Scientist: The target is an ATP-grasp domain-containing protein from Hymenobacter: MPDELLFVRQYVPLTADSERRFFVVAGTAYGAEKTSLPTALQPVLDALKPRLFYSLDVALTQAGVPVVVEVGDGQVSDLKEWTLVDFGASVLRSLAAVT

The starting nanobody, numbered sequentially along the chain, is: EVQLVESGGGVVQPGGSLRLSCAASGSDFSTNIMAWYRQAPGKQRELVALILPGDGSDSADSVKGRFTISRVNAKDTVYLQMNSLRPEDTALYYCYMLEIDYRGPRPYWGQGTLVTVSS

A model of the two together, with the target as the first chain:
């Protein structure tokens, strides 16, 4: 008995290799090598404001528009493009300051 | 109650070596991120090295090749092996632990152990 639903989703083509992981600590976003979170995404930070620590995976559309691909709970087992030293020097240090 | 107790600091001549230890208690050590930071007089605290619960570790560029972080989970202890010490390595060295569980991250600092490199 098939009970499948057909879902039609808007497909947004993304720019290859544009995905970056940001970590957010107490509302402040940190990018690897001091990359800044695109300001167009500030509403995402505002909507998630009660969360102390989380991650955002951000990519660019082929038109250059930043979009959030994933909101994560800040699992540090996969740092993506971050080096350990960058992570320790920014994200971990910031966590110590706010807790 | 979580506690971090550093030891092994002291006075050493340039080119010498020291091994710092940080004993942790009150937490499940094997699942935590451990790190060493240092603070020289008049400067901000800076990362020296960090080690993940698994195999990943790294040292800051300023000490890479000279300082190595390691951990022994059976002893709840993290170490910093410091070789080829220089006067600019003089600082108060702090152990740092990030406890991560279901409810989020919780950082802890030790009280620090002083390393002085001078002739």
């Amino acid at each position: 008995m098939p009970d499948e639903l057909l879902f039609v989703r808007q497909y947004v083509p993304l720019t290859a290799d544009s995905e970056r992981r940001f970590f957010v600590v107490a509302g402040t976003a940190y990018g690897a090598e001091k990359t800044s979170l695109p300001t167009a995404l500030q509403p995402v930070l505002d909507a998630l404001k009660p969360r102390l620590f989380y991650s955002l995976d951000v990519a660019l559309t082929q038109a250059g528009v930043p979009v959030v691909v994933e909101v994560g709970d800040g699992q540090v087992s996969d740092l993506k493009e971050w080096t350990l030293v960058d992570f320790g020097a920014s994200v971990l240090r910031s966590l110590a300051a706010v807790t | 109650e979580v506690q971090l107790v550093e030891s092994g600091g002291g006075v050493v001549q340039p080119g010498g070596s020291l091994r710092l230890s940080c004993a942790a208690s009150g937490s499940d050590f094997s699942t935590n991120i451990m790190a060493w930071y240092r603070q020289a007089p008049g400067k901000q605290r800076e990362l020296v090295a960090l080690i993940l619960p698994g195999d990943g570790s790294d040292s800051a560029d300023s000490v890479k090749g000279r300082f190595t972080i390691s951990r022994v989970n059976a002893k709840d202890t993290v170490y910093l092996q410091m070789n080829s010490l220089r006067p600019e390595d003089t600082a108060l060295y702090y152990c740092y632990m990030l406890e991560i569980d279901y409810r989020g991250p919780r950082p802890y600092w030790g009280q620090g152990t002083l390393v002085t490199v001078s002739s």

Colleague: All the structures and outcomes here are computed predictions of the interface, not measurements.

Scientist: The first design is L98K. The binder's Leu98, in CDR3, rests against the target's Leu92 and Leu95. Which way does affinity move?

Colleague: Sharply downward, by prediction. No reliable bound arrangement emerges, probably because a charge is costly beside two leucines with nothing to pair with.

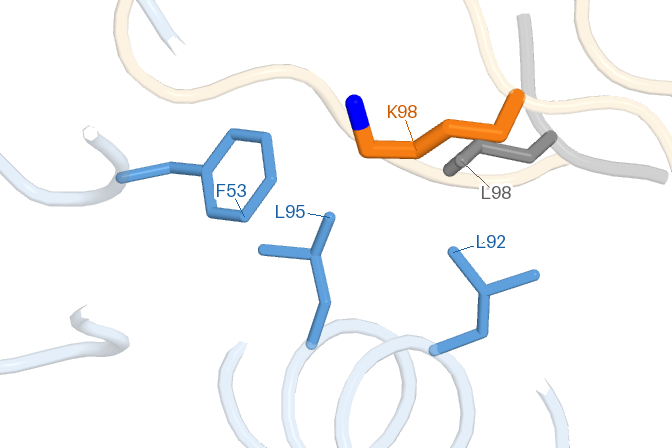
L98K beside target Phe53, Leu92 and Leu95, with the old side chain gray, the new one orange and target residues blue. Throughout, dashed lines are the polar contacts of just the one model drawn; the text follows the consensus of the predictions, so the two can differ.

Scientist: The binder's Tyr96 touches target Leu92 and Ala96 and hydrogen-bonds to the Leu92 backbone. Would Y96V hurt the grip?

Colleague: Yes, predicted binding is far weaker, and the binder's placement becomes uncertain. Valine has neither tyrosine's reach nor its hydroxyl, so it probably gives up both packing and the hydrogen bond.

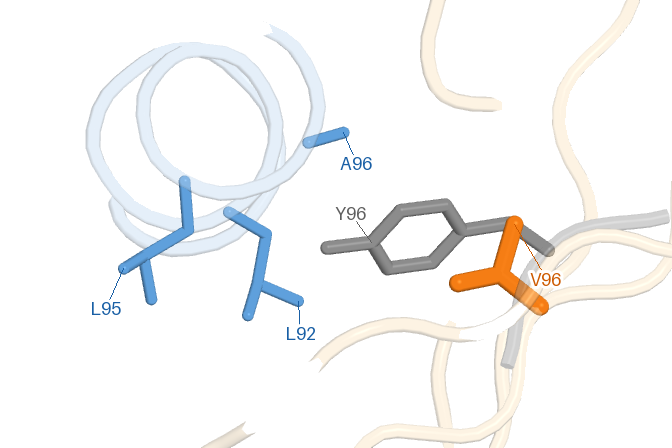
Y96V with target Leu92, Leu95 and Ala96.

Scientist: Pro105, also in CDR3, lies against target Phe53 and Leu95. Is P105F predicted to strengthen or weaken binding?

Colleague: To weaken it greatly, leaving no trustworthy complex. Phenylalanine is hydrophobic like those neighbours, but it may be too bulky, and the loop loses proline's backbone constraint.

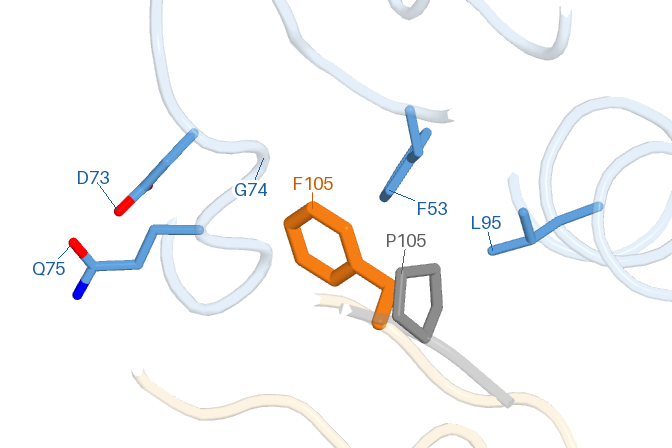
P105F among target Phe53, Gly74, Gln75 and Leu95.

Scientist: In CDR2, Asp58 contacts target Leu84 and Val85. How does affinity change with D58R?

Colleague: Predicted affinity falls steeply, and the docking is unresolved. Arginine reverses the charge and is much longer, which may be awkward so close to the target's helix.

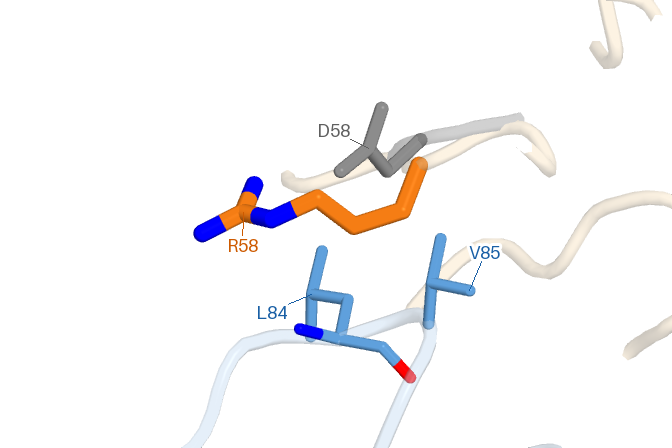
D58R laid onto the earlier design's pose, with target Leu84 and Val85.

Scientist: Back at the proline against target Phe53 and Leu95, is P105I an improvement?

Colleague: No, a large predicted regression, again without a dependable pose. Two different hydrophobic replacements fare badly, which suggests that proline's compact ring and its shaping of the loop are what matter.

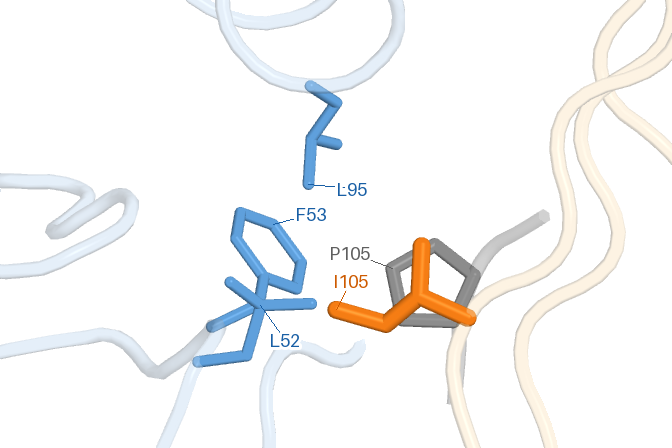
P105I near target Leu52, Phe53 and Leu95.

Scientist: Next come S57T and D58N together. The binder's Ser57 grazes target Leu84, while Asp58 meets Leu84 and Val85. Would you expect them to destabilise the complex?

Colleague: Yes, severely, and no clear binding mode is predicted. Asparagine keeps aspartate's size without its charge, and threonine adds a branch that could alter the loop. Either could be responsible.

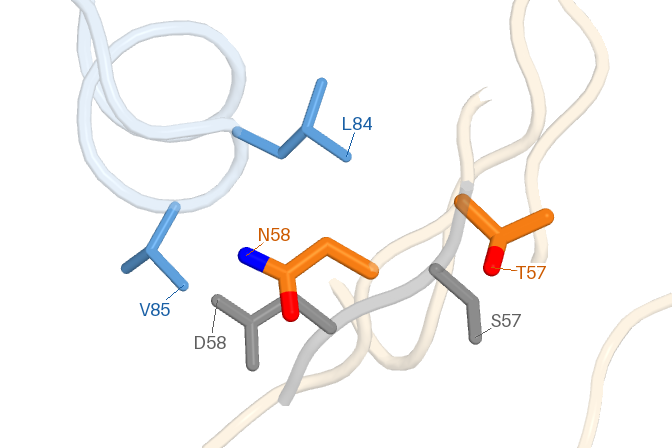
S57T and D58N with target Leu84 and Val85.

Scientist: CDR3's Pro107 sits against target Ala96 and Thr99. In which direction does P107T shift affinity?

Colleague: Upward; affinity likely rises, and this design becomes the incumbent. Thr107 keeps Ala96, adds Leu95 and hydrogen-bonds to Thr99. Its methyl and hydroxyl seem well suited to a spot where a hydrophobic helix face meets a polar residue. Elsewhere, binder Leu52 gains target Leu79, while binder Tyr96 loses Ala96.

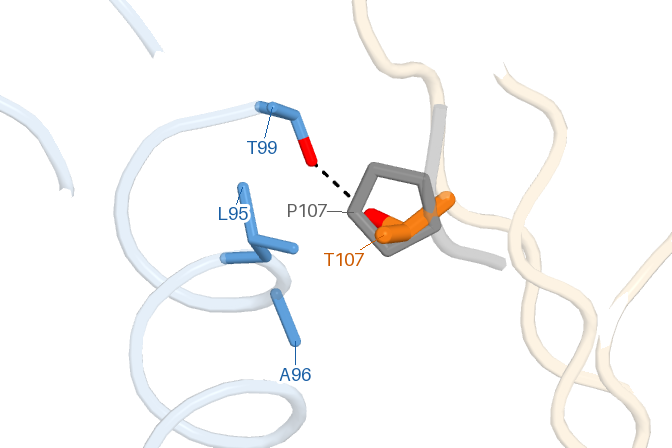
P107T beside target Leu95, Ala96 and Thr99.

Scientist: On that incumbent, take Y96I with T107V. Tyr96 touches target Leu92 and bonds to its backbone; Thr107 touches Leu95 and Ala96 and bonds to Thr99. Does the grip suffer?

Colleague: Yes, predicted binding weakens. Ile96 still touches Leu92, and Val107 keeps the packing and reaches Thr99 through a backbone hydrogen bond. Binder Tyr37 and Leu98 pick up Leu92, while Ile100 loses Val76. Removing two hydroxyls plausibly explains the decline, though their shares can't be separated.

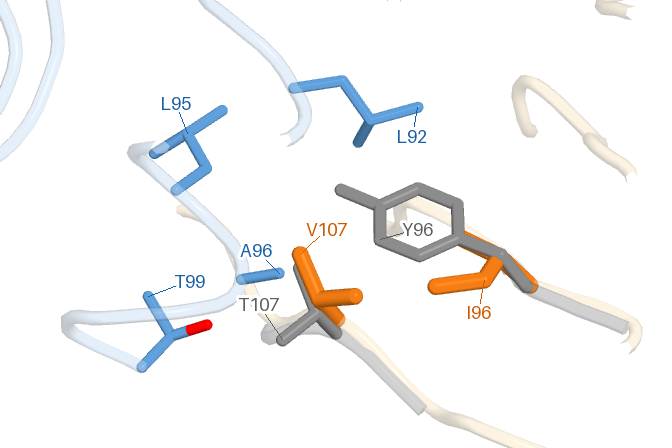
Y96I and T107V with target Leu92, Leu95, Ala96 and Thr99.

Scientist: Now I33M with T107I. Ile33, in CDR1, contacts target Val76, and Thr107 still meets Leu95, Ala96 and Thr99. Stronger or weaker?

Colleague: Predicted to be much weaker, with no settled position for the binder. Isoleucine removes the hydroxyl that bonds to Thr99, and methionine changes the shape facing Val76. This pair alone can't assign the blame.

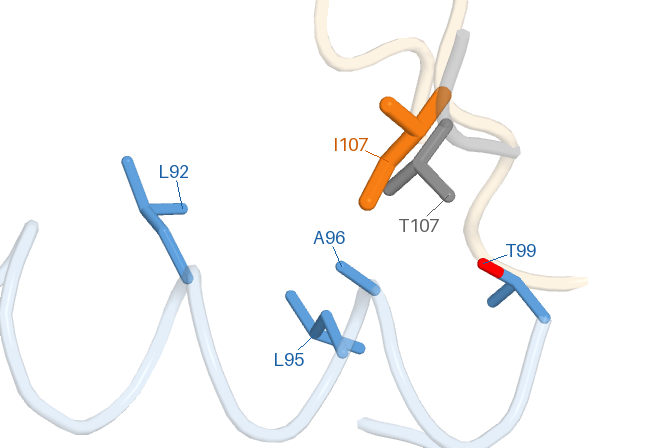
T107I with target Leu92, Leu95, Ala96 and Thr99.

Scientist: The binder's Leu52, in CDR2, touches target Leu79 and Leu84. What does L52M do to affinity?

Colleague: Predicted affinity rises, making this the incumbent, with P107T carried along. Met52 touches the same two leucines, and Thr107 adds a backbone hydrogen bond to Thr99. A flexible, unbranched chain may settle better between the leucines, though the local contacts don't show why.

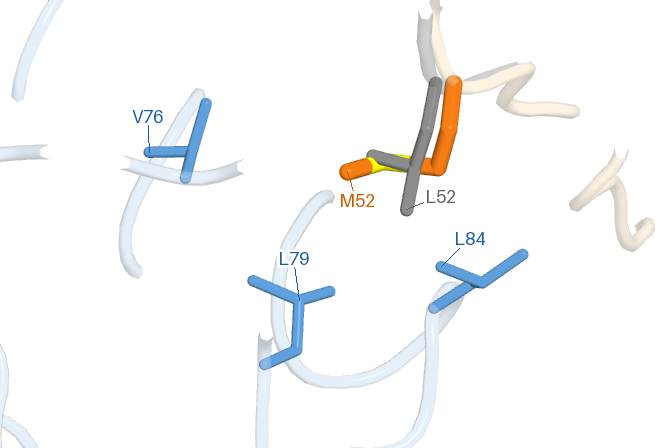
L52M with target Val76, Leu79 and Leu84.

Scientist: Asp28, in CDR1, has no lasting contact with the target. Does D28N improve binding?

Colleague: No, predicted binding is about the same, so the incumbent stays. Asn28 makes no lasting contact either, so this charge probably matters little to the interface.

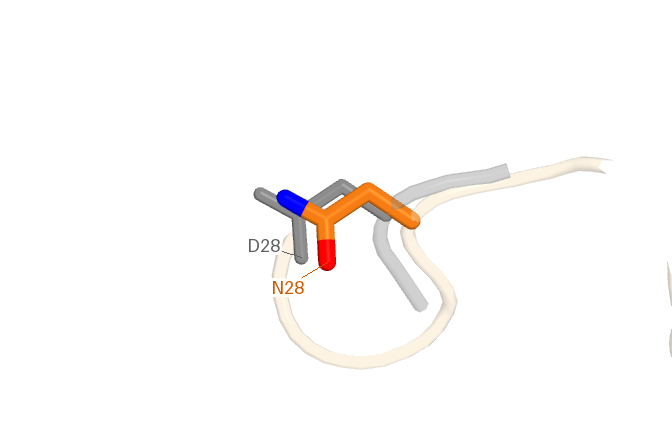
D28N, with no target residue close enough to be drawn.

Scientist: Would D58Y, replacing the aspartate against target Leu84 and Val85, destabilise the complex?

Colleague: Yes, the complex is likely much less stable, and its geometry is uncertain. An aromatic ring might seem suited to hydrophobic neighbours, but it may not fit. Aspartate could also be supporting CDR2's shape, something its target contacts can't reveal.

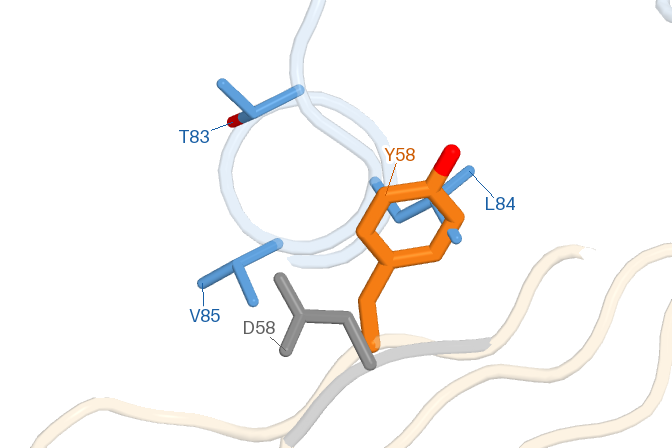
D58Y laid onto the earlier design's pose, near target Thr83, Leu84 and Val85.

Scientist: In the incumbent, binder Leu98 contacts target Leu95. Where does L98D send affinity?

Colleague: Far downward, by prediction, with no credible docking. Both lysine and aspartate fare badly here, so this hydrophobic patch seems to reject charge of either sign.

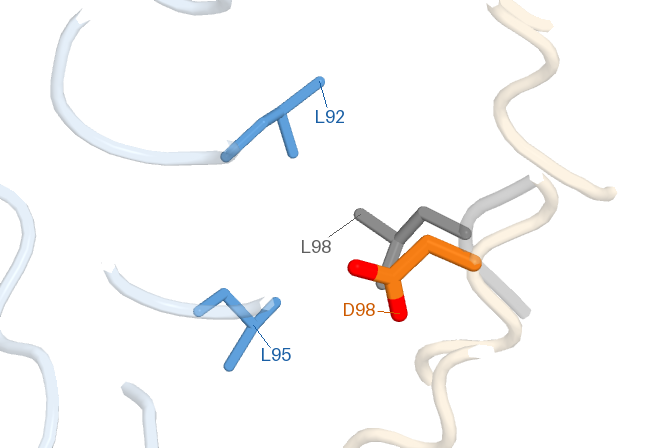
L98D beside target Leu92 and Leu95.

Scientist: Consider I33V with Y96Q. Ile33 now touches target Val76 and Leu92, and Tyr96 has its contact and backbone bond with Leu92. Would these hurt the grip?

Colleague: Yes, predicted binding weakens greatly. Val33 only brushes Leu92, and Gln96 only brushes Leu92 and Ala96, without the hydrogen bond. Binder Leu98 gains Leu92, but Thr107 loses Leu95. Both replacements are smaller, so together they probably leave this surface poorly covered.

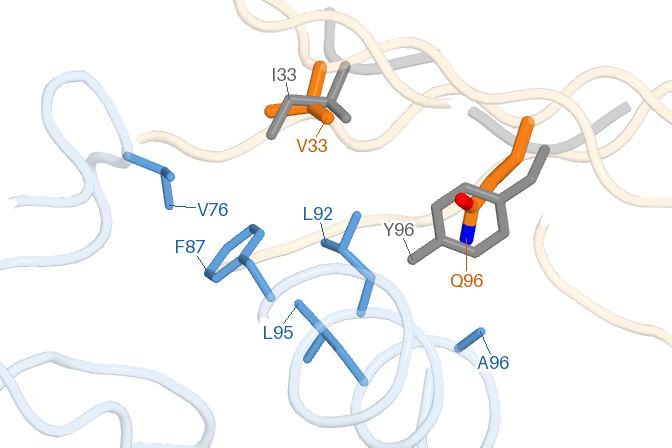
I33V and Y96Q with target Val76, Leu92, Leu95 and Ala96.

Scientist: Then M52I with S59F. The binder's Met52 lies against target Leu79 and Leu84, and Ser59 skims Val85. Do they strengthen or weaken binding?

Colleague: They are predicted to weaken it substantially. Ile52 keeps only Leu84, and Phe59 still just skims Val85. Binder Asp58 gains a hydrogen bond to the Val85 backbone, while Ile100 loses Val76. Isoleucine may fit less well and the added ring seems to buy little, but neither mutation is isolated.

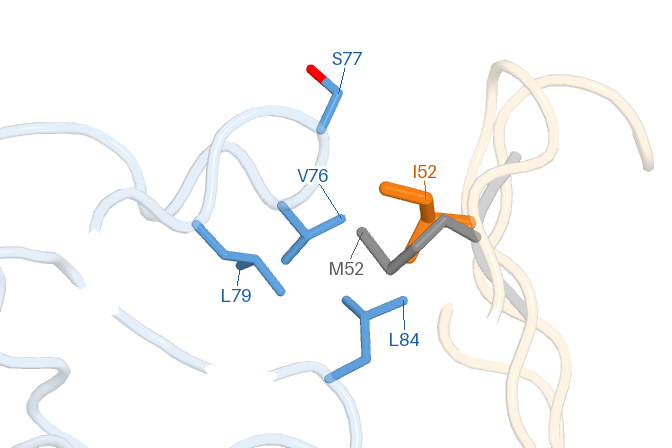
M52I with target Val76, Ser77, Leu79 and Leu84.

Scientist: What about T107I alone? Thr107 touches target Leu95 and Ala96, and bonds to Thr99 through both side chain and backbone.

Colleague: Predicted affinity falls a long way. Ile107 keeps the packing but loses both hydrogen bonds, which points to the polar link with Thr99 as threonine's advantage. This mutation could also have been enough to sink the earlier pairing with I33M.

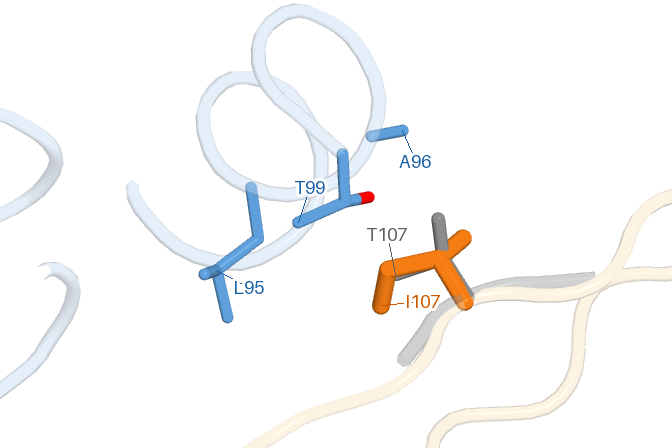
T107I beside target Leu95, Ala96 and Thr99.

Scientist: Next are G56D and L98A. Gly56, in CDR2, is at the fringe of target Leu84, and Leu98 contacts Leu95. Is that an improvement?

Colleague: Yes, a predicted improvement, and both mutations join the incumbent. Asp56 rests against Leu84, while Ala98 only grazes Leu92. Binder Leu47 gains Ala89, though Met52 loses Leu79 and Thr107 loses its backbone bond. Aspartate may add useful contact, and alanine shrinks position 98 without charging it, but neither can be credited alone.

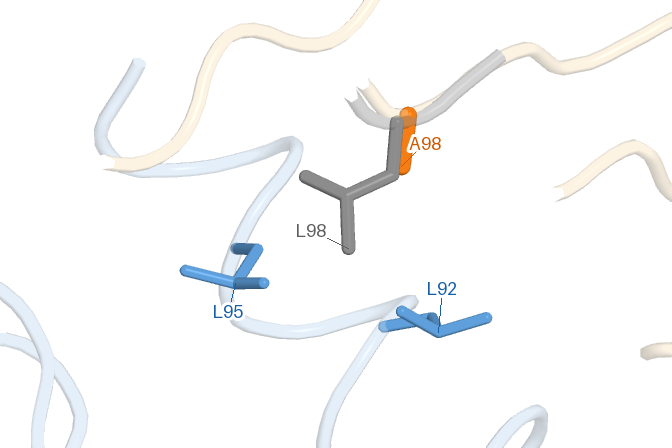
L98A with target Leu92 and Leu95.

Scientist: The binder's Leu50, in CDR2, touches target Leu84 and Leu92. Would L50I destabilise the complex?

Colleague: No, stability likely stays about the same, and the incumbent keeps leucine. Ile50 holds Leu84 but loses Leu92, while binder Tyr96 regains Ala96. Similar size and hydrophobicity probably make this an even trade.

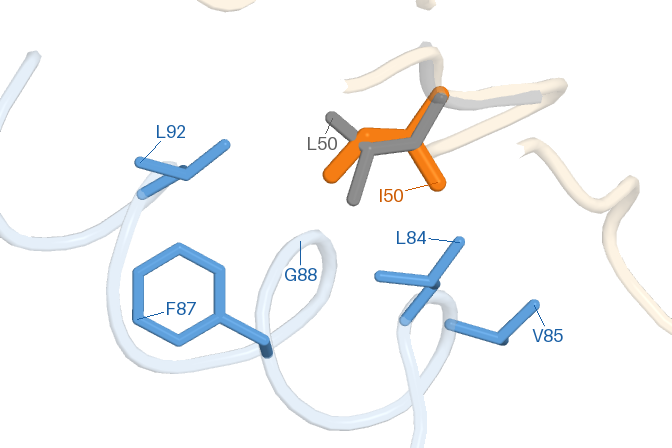
L50I near target Leu84, Val85, Phe87, Gly88 and Leu92.

Scientist: Take M52K with D58Y. Met52 now touches target Val76 and Leu84, and Asp58 meets Leu84 and Val85. Which way does affinity go?

Colleague: Steeply downward in the prediction, with no convincing complex. Lysine brings charge to a hydrophobic site, but D58Y is already very damaging alone, so lysine's own cost is unclear.

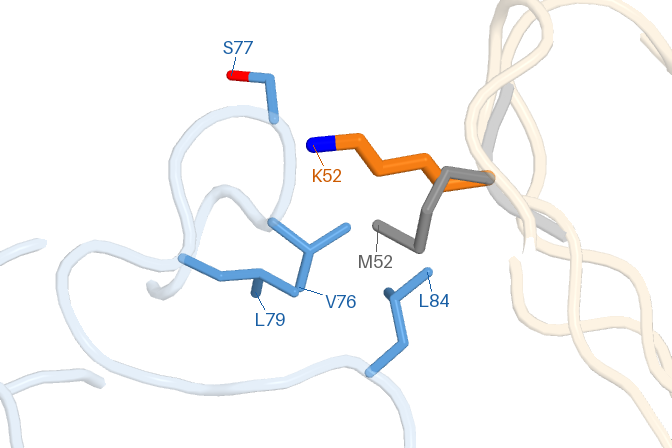
M52K with target Val76, Ser77, Leu79 and Leu84.

Scientist: Which design comes out best overall?

Colleague: The incumbent carrying L52M, G56D, L98A and P107T. It has a confidently modelled interface and is predicted to bind far better than the start.

Its sequence is: EVQLVESGGGVVQPGGSLRLSCAASGSDFSTNIMAWYRQAPGKQRELVALIMPGDDSDSADSVKGRFTISRVNAKDTVYLQMNSLRPEDTALYYCYMAEIDYRGPRTYWGQGTLVTVSS

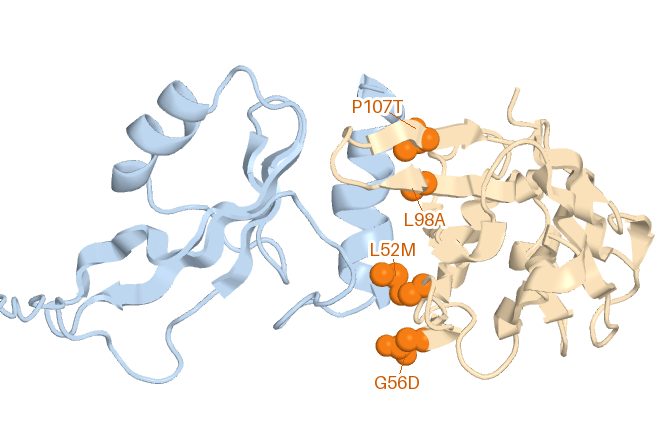
The whole final complex, with the target pale blue, the binder pale orange and side chains that differ from the start as orange spheres.

Scientist: So what does this target want from a binder?

Colleague: The predictions favor close coverage of its largely hydrophobic helical surface, from Leu84 to Ala96, secured by a few hydrogen bonds. In CDR3, they favor Tyr96 for its reach and its bond to the Leu92 backbone, Pro105 against Phe53 and Leu95, and Thr107 for packing on the helix while bonding to Thr99. Position 98 needs to stay uncharged, and alanine serves there, at least alongside Asp56.

Around target Leu84, they favor methionine at binder position 52, leucine or isoleucine at 50, and aspartate at 58. Binder Ile33 covers Val76 and Leu92. The framework contributes too, although it is never varied here: Tyr37 bonds to the target's Gly88 backbone, Arg45 bonds through its own backbone to Arg93, Leu47 covers Val85, Gly88 and Ala89, and Trp109 meets Ala96.

The predictions disfavor charge at 98, bulky replacements for Asp58 or Pro105, smaller residues at 96, and losing the hydroxyl at 107. Even on this hydrophobic surface, a larger or greasier side chain often fares worse than one with the right shape or hydrogen bond.